The target is the ATP synthase F1 complex delta/epsilon subunit N-terminal domain-containing protein from unclassified Candidatus Margulisiibacteriota.

Target sequence: MSQKLQCKIWSLKEKLFEGEIDSITYPNIDLGPTTILKDHIATVGLIKKGKLKYQANDELQSLEVSKGIIHVEKNQVVVLLMPS

Starting minibinder sequence: SEEEEEEIEEEVEELERKFREGSSSTTSVRLKSKSLGRALFFSYDRKKGRAIITLKEPDTPPLRPKMPLEKFIAVAADFAREFLRLEAEEEEEQ

A model of the two together, with the target as the first chain:
């Protein structure tokens, strides 16, 4: 069985989320809304202004974001956000 | 304030200069803030075209993007500017 996505979302000031997620959708600067599911290939994306959405515990969470960076590798998702 | 913004831009320009003018294969910059209780670290390896961006908390993993130098400089400048603005805001709140 493949491991589920493990996600850490930080702003420059504080931790915003840590836990298991089913999916995350971020506003990629080049591609627009981009969705990451489990077993996604390694990638790094730049986040533009928009909404960062992630599914945790069958609930959809949404954050307003301005800029940031996301790193996905081996079912680990790390997000670092600038203040909104 | 205007004074704070000028100081921030000077620090951001210095960061940009260090990366743009770096002569070694790897250049690093650390922005440490006592008022925020954390540090923002940047590193760029010119030979590999690989960066490291990390926020120094015990459990924060580094981000390791591959990107051209000029794109990295733009990203790092944005993060540095916002980090310094956050520091200035924290200091005003005492």
């Amino acid at each position: 069985m493949s491991q589920k996505l493990q996600c850490k979302i930080w702003s420059l000031k504080e931790k915003l989320f840590e836990g298991e997620i089913d999916s995350i959708t971020y506003p990629n600067i080049d591609l627009g809304p981009t969705t990451i599911l489990k077993d996604h290939i390694a990638t790094v994306g730049l986040i533009k202004k928009g909404k960062l959405k992630y599914q945790a515990n069958d609930e959809l969470q949404s954050l307003e974001v301005s800029k940031g960076i996301i790193h996905v590798e081996k079912n680990q998702v790390v997000v670092l956000l600038m203040p909104s | 304030s205007e004074e704070e913004e000028e100081e921030i831009e000077e620090e951001v320009e210095e960061l940009e200069r260090k990366f743009r003018e770096g002569s070694s294969s790897t250049t690093s910059v650390r922005l440490k803030s006592k008022s925020l209780g954390r540090a923002l670290f940047f590193s760029y390896d010119r030979k590999k075209g690989r960066a490291i961006i990390t926020l120094k908390e015990p459990d924060t993993p580094p981000l390791r993007p591959k990107m051209p130098l000029e794109k990295f400089i733009a990203v790092a400048a944005d993060f540095a500017r916002e980090f310094l603005r956050l520091e200035a805001e924290e200091e005003e709140e005492q």

All the structures and binding outcomes here are computed predictions, not measurements.

Would you rate D78Y as positive, negative or null for affinity? Negative, by prediction, so the starting design remains the running best. Asp78, on the binder's second helix, forms a salt bridge with target Lys67 and rests against target Met82. Tyrosine trades both for target Leu46, and the binder shifts its pose. A neutral ring is probably a poor substitute for the charge pair.

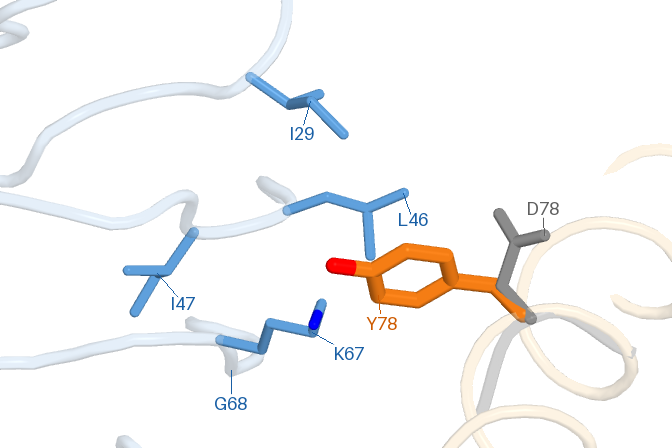
D78Y near target Leu46 and Lys67, with the old binder overlaid on the new pose, the old side chain gray, the new one orange and target residues blue. Here and below, any dashes link polar atoms that lie close in one sampled model; only those that persist from model to model count as bonds in the text.

Should you prioritize T60A when choosing which binders to make? Yes, predicted binding rises, and this mutant becomes the running best. Threonine and alanine at this binder loop position both lie against target Trp10. With alanine, binder Leu55 also reaches that ring, while binder Leu63 loses target Ile70. A smaller, nonpolar side chain may let the loop settle more comfortably on the tryptophan.

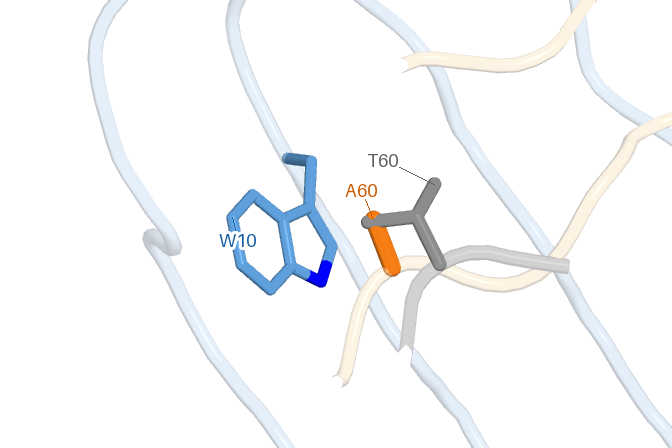
T60A beside target Trp10.

Say we engineer V75L into this running best: gain, loss or no real change in binding? A predicted loss, so valine stays. On the binder's second helix, Val75 sits against target Leu46, whereas leucine only grazes target Leu46, Ile69 and Met82. Both side chains are hydrophobic, which suggests a problem of shape.

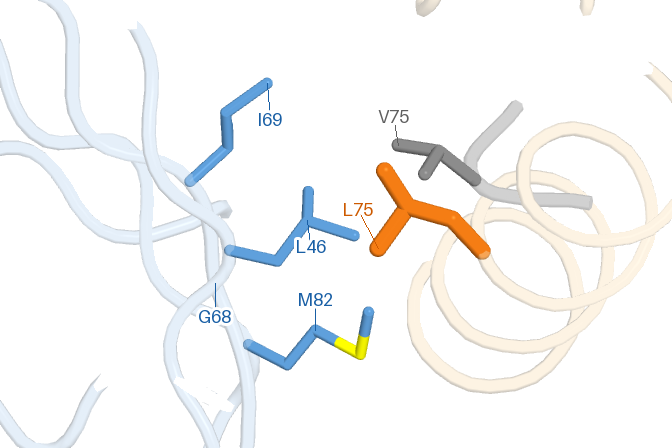
V75L among target Leu46, Ile69 and Met82.

What would you predict L86V does to target engagement? Much weaker engagement is expected, and the mutation is dropped. Leu86, farther along the same binder helix, contacts target Leu12, Lys13 and Pro83. Valine keeps only Lys13, and binder Arg38 loses its hydrogen bond to the target's Leu12 backbone. The shorter side chain seems unable to span this patch.

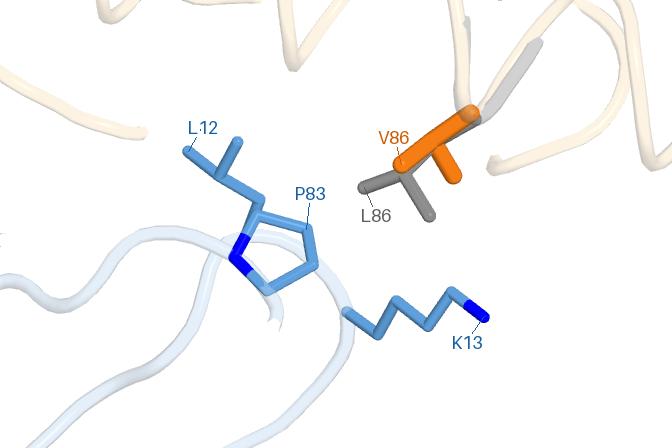
L86V with target Leu12, Lys13 and Pro83.

Is L55F positive, negative or null for affinity? Strongly negative in the model, so the running best stands. Leu55, on the binder's third strand, touches target Trp10 and Leu12. Phenylalanine keeps both and adds target Leu80, but binder Leu40 comes away from target Leu12. The ring may crowd its neighbours, though the contacts hardly explain so large a drop.

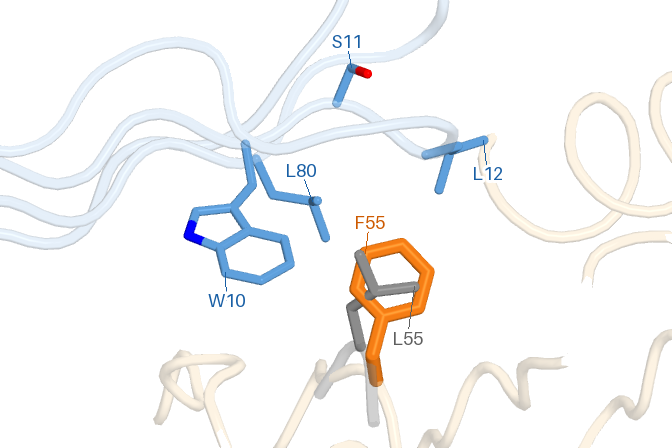
L55F near target Trp10, Leu12 and Leu80.

Does L63D deserve priority among binders to make? No, predicted binding falls sharply. From the binder's loop, Leu63 nestles against target Ile69, Val78 and Leu80. Aspartate leaves that patch and merely brushes target Ala42. The pose moves, and binder Glu57 and Ala60 lose target Trp10. Burying a charge against hydrophobic strand residues is likely too costly.

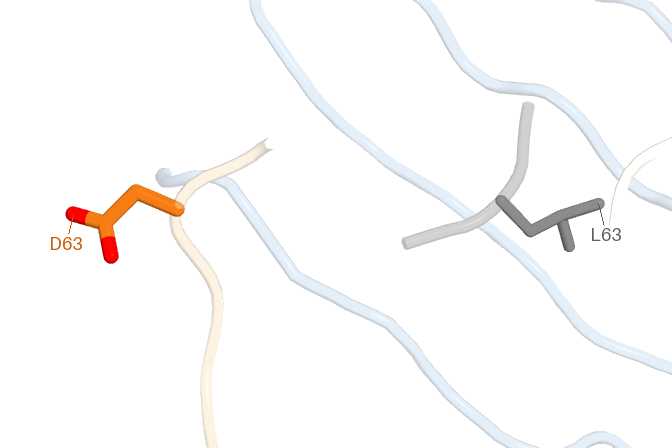
L63D with the old binder overlaid on the new pose and no target residue near enough to draw.

Suppose we introduce V75Y: gain, loss or no real change? No real change is predicted, and valine is retained. Tyrosine keeps the contact with target Leu46, adds target Lys67 and Ile69, and hydrogen bonds to the target's Ile47 backbone. Contacts elsewhere come and go: binder Asp59 pairs with target Lys15, for example, while binder Pro61 and Pro65 lose target Lys8 and Val44, respectively. The gains and losses may cancel. Since tyrosine is tolerated, bulk alone cannot explain the leucine result here.

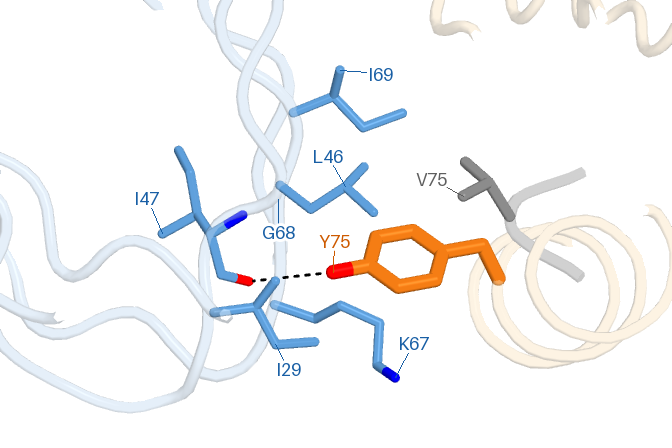
V75Y among target Leu46, Ile47, Lys67 and Ile69.

What follows for target engagement from D59E/L63D? Far weaker engagement is predicted, and neither loop mutation is kept. Binder Asp59 skims target Lys8 and Trp10, while glutamate finds no lasting partner. Aspartate at binder position 63 again abandons target Ile69, Val78 and Leu80, and the pose shifts. L63D alone is enough for a large predicted loss, so this mutant says little about D59E.

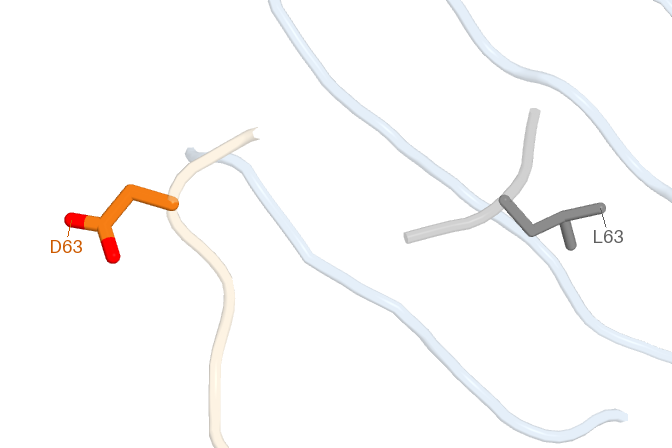
L63D in the double mutant, with the old binder overlaid on the new pose and no target residue near enough to draw.

How would you rate E82D for affinity: positive, negative or null? Strongly negative, as computed, so glutamate stays. On the binder's second helix, both residues contact target Met82 and Pro83. Binder Leu86 loses target Pro83, while binder Glu90 gains a salt bridge with target Lys13. With charge unchanged, glutamate's extra length may matter, but these modest contact changes leave the size of the loss unexplained.

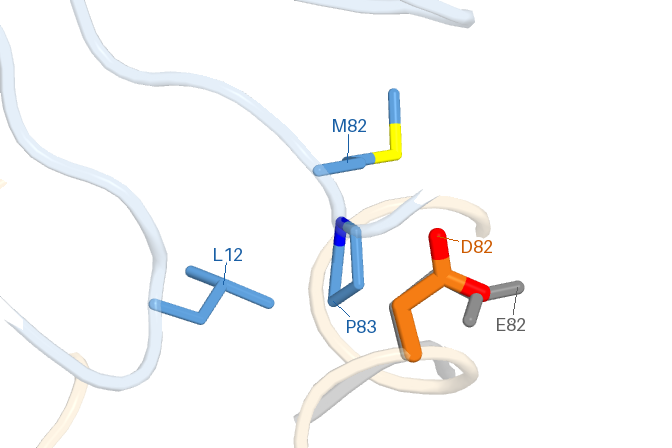
E82D beside target Leu12, Met82 and Pro83.

Would you put L86Y forward for making? No, modelled binding falls. Of the binder leucine's partners, target Leu12, Lys13 and Pro83, tyrosine retains only Pro83. Binder Leu40 also loses target Leu12, and new contacts elsewhere apparently do not compensate. Together with L86V, this suggests that the site prefers leucine's shape to either a smaller or a larger one.

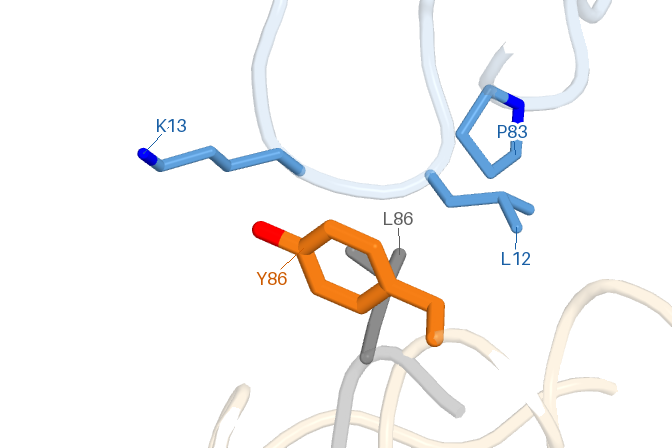
L86Y with target Leu12, Lys13 and Pro83.

Say we build in L55R: does binding gain, lose or hold steady? A large loss is predicted, and leucine remains. Arginine preserves the contacts with target Trp10 and Leu12 and adds hydrogen bonds to the backbone of target Leu12 and Lys13. However, binder Arg38 loses its own bonds to those same residues. The new arginine appears to displace an existing partner while bringing charge into a hydrophobic spot.

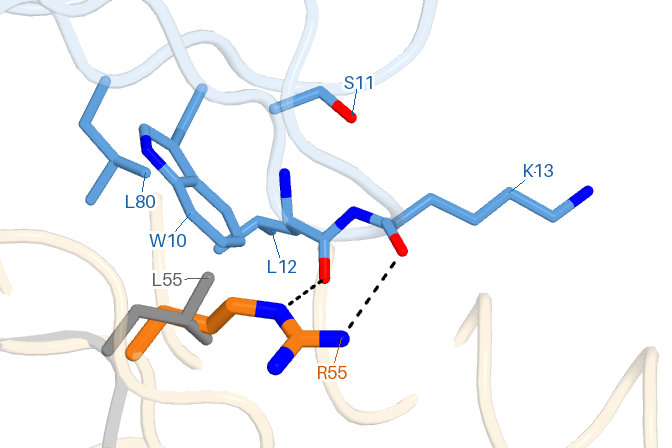
L55R near target Trp10, Leu12 and Lys13.

What do you expect F79V to do to target engagement? The prediction is weaker engagement, so it is set aside. Phe79 reaches from the binder's second helix to target Leu12, Gly68, Ile69, Leu80 and Met82. Valine reaches only Met82, probably leaving a broad hydrophobic surface poorly covered.

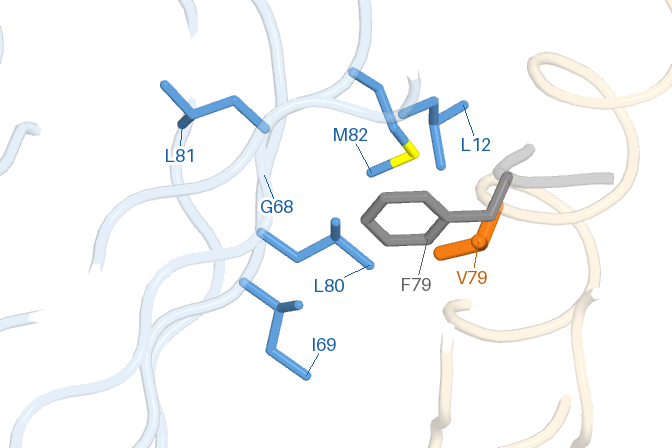
F79V among target Leu12, Gly68, Ile69, Leu80 and Met82.

Is D59G/E87N positive, negative or null for affinity? Positive, by prediction, and both mutations join T60A in the running best. In the binder's loop, glycine makes only glancing contact with target Lys8 and Trp10, as aspartate does. On its second helix, neither Glu87 nor Asn87 steadily touches the target. The contacts do not explain the gain. Greater loop freedom or less negative charge might help, but neither mutation can be credited alone.

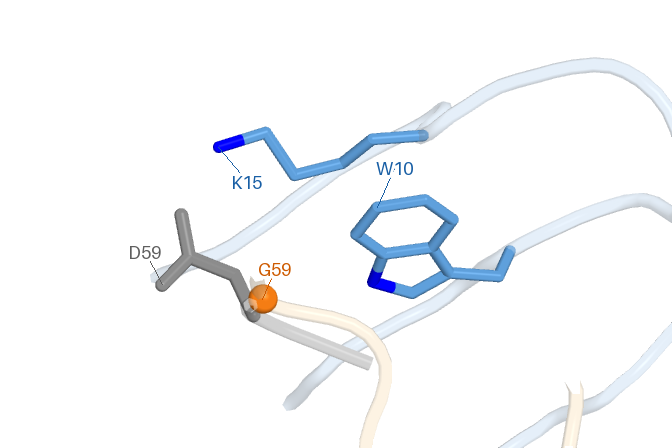
D59G near target Trp10 and Lys15.

Should E10A move up your list of binders to make? There is no particular reason, as predicted binding is about the same, and it is not carried forward. This position on the binder's first helix has no persistent target contact with either side chain, which fits the outcome.

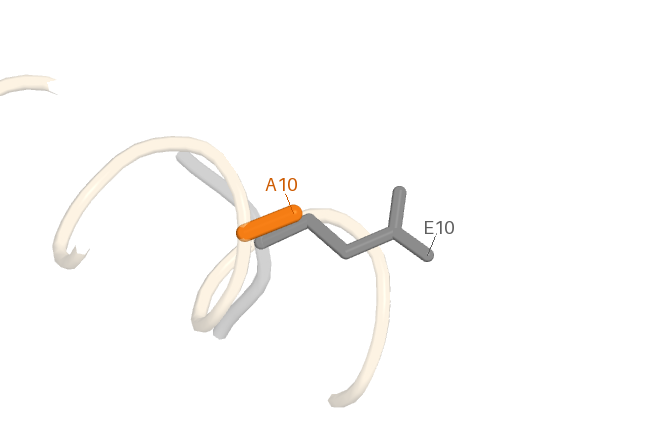
E10A, with no target residue near enough to draw.

If we engineer in K71L, is that a gain, a loss or no real change? A predicted gain, and this mutant becomes the running best. Lys71, on the binder's second helix, pairs with target Asp30 in the starting design, but by this stage lies against target Leu46. Leucine touches Leu46 only lightly. Elsewhere, binder Pro65 gains target His71 and binder Glu82 gains target Leu12, while binder Asp78 loses target Met82. The benefit may come from these adjustments or from removing a charge beside a nonpolar residue, as leucine's own contact explains little.

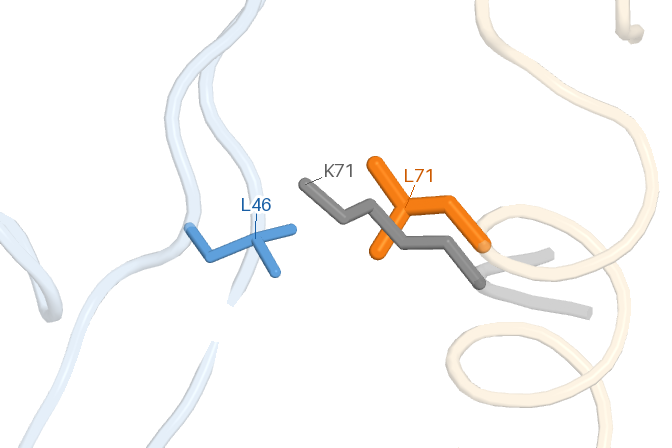
K71L beside target Leu46.

What consequence would you predict for target engagement with L86K? Much weaker engagement is computed, and the running best is unchanged. Binder Leu86 covers target Leu12, Lys13 and Pro83, but lysine holds on to none of them. A new salt bridge from binder Glu90 to target Lys13 does not rescue the mutant. Lysine probably favors water over a largely nonpolar patch that already has a positive charge nearby.

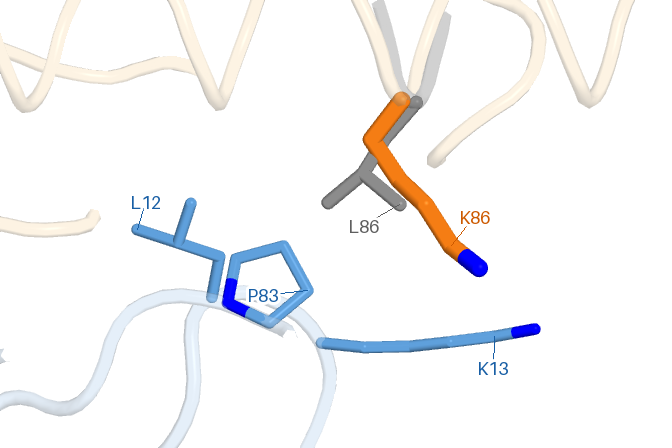
L86K with target Leu12, Lys13 and Pro83.

The best design overall carries D59G/T60A/K71L/E87N. It is predicted to be far better than the starting design, and its interface is modelled with confidence.

Final sequence: SEEEEEEIEEEVEELERKFREGSSSTTSVRLKSKSLGRALFFSYDRKKGRAIITLKEPGAPPLRPKMPLELFIAVAADFAREFLRLNAEEEEEQ

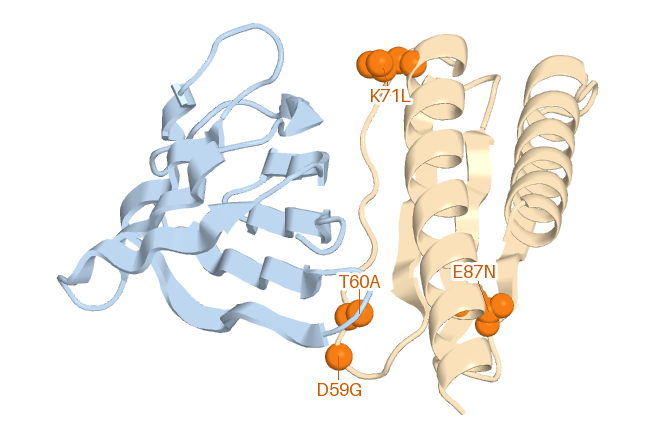
The final complex, with the target pale blue, the binder pale orange and the side chains changed by D59G/T60A/K71L/E87N as orange spheres.

Against this target, the predictions favor well-fitted hydrophobic side chains at the core of the interface. Binder Leu63 covers target Ile69, Val78 and Leu80, and binder Phe79 spans the adjoining surface from target Leu12 to Met82. Binder Leu55 and Leu86 gather around target Leu12 and outperform every replacement tried. Around this core, the favored binder keeps Arg38 for the backbone of target Leu12 and Lys13, Asp78 for target Lys67, and the full length of Glu82 against target Met82 and Pro83.

The predictions also favor a small alanine at binder position 60 beside target Trp10, leucine over lysine at binder position 71, and D59G/E87N as a pair. Binder position 75 accepts valine or tyrosine better than leucine. The changes to avoid in the binder are charge at 55, 63 or 86, an aromatic ring at 55, 78 or 86, and shortening at 79, 82 or 86. Added contacts are no sure predicted gain when a neighbour gives up its own.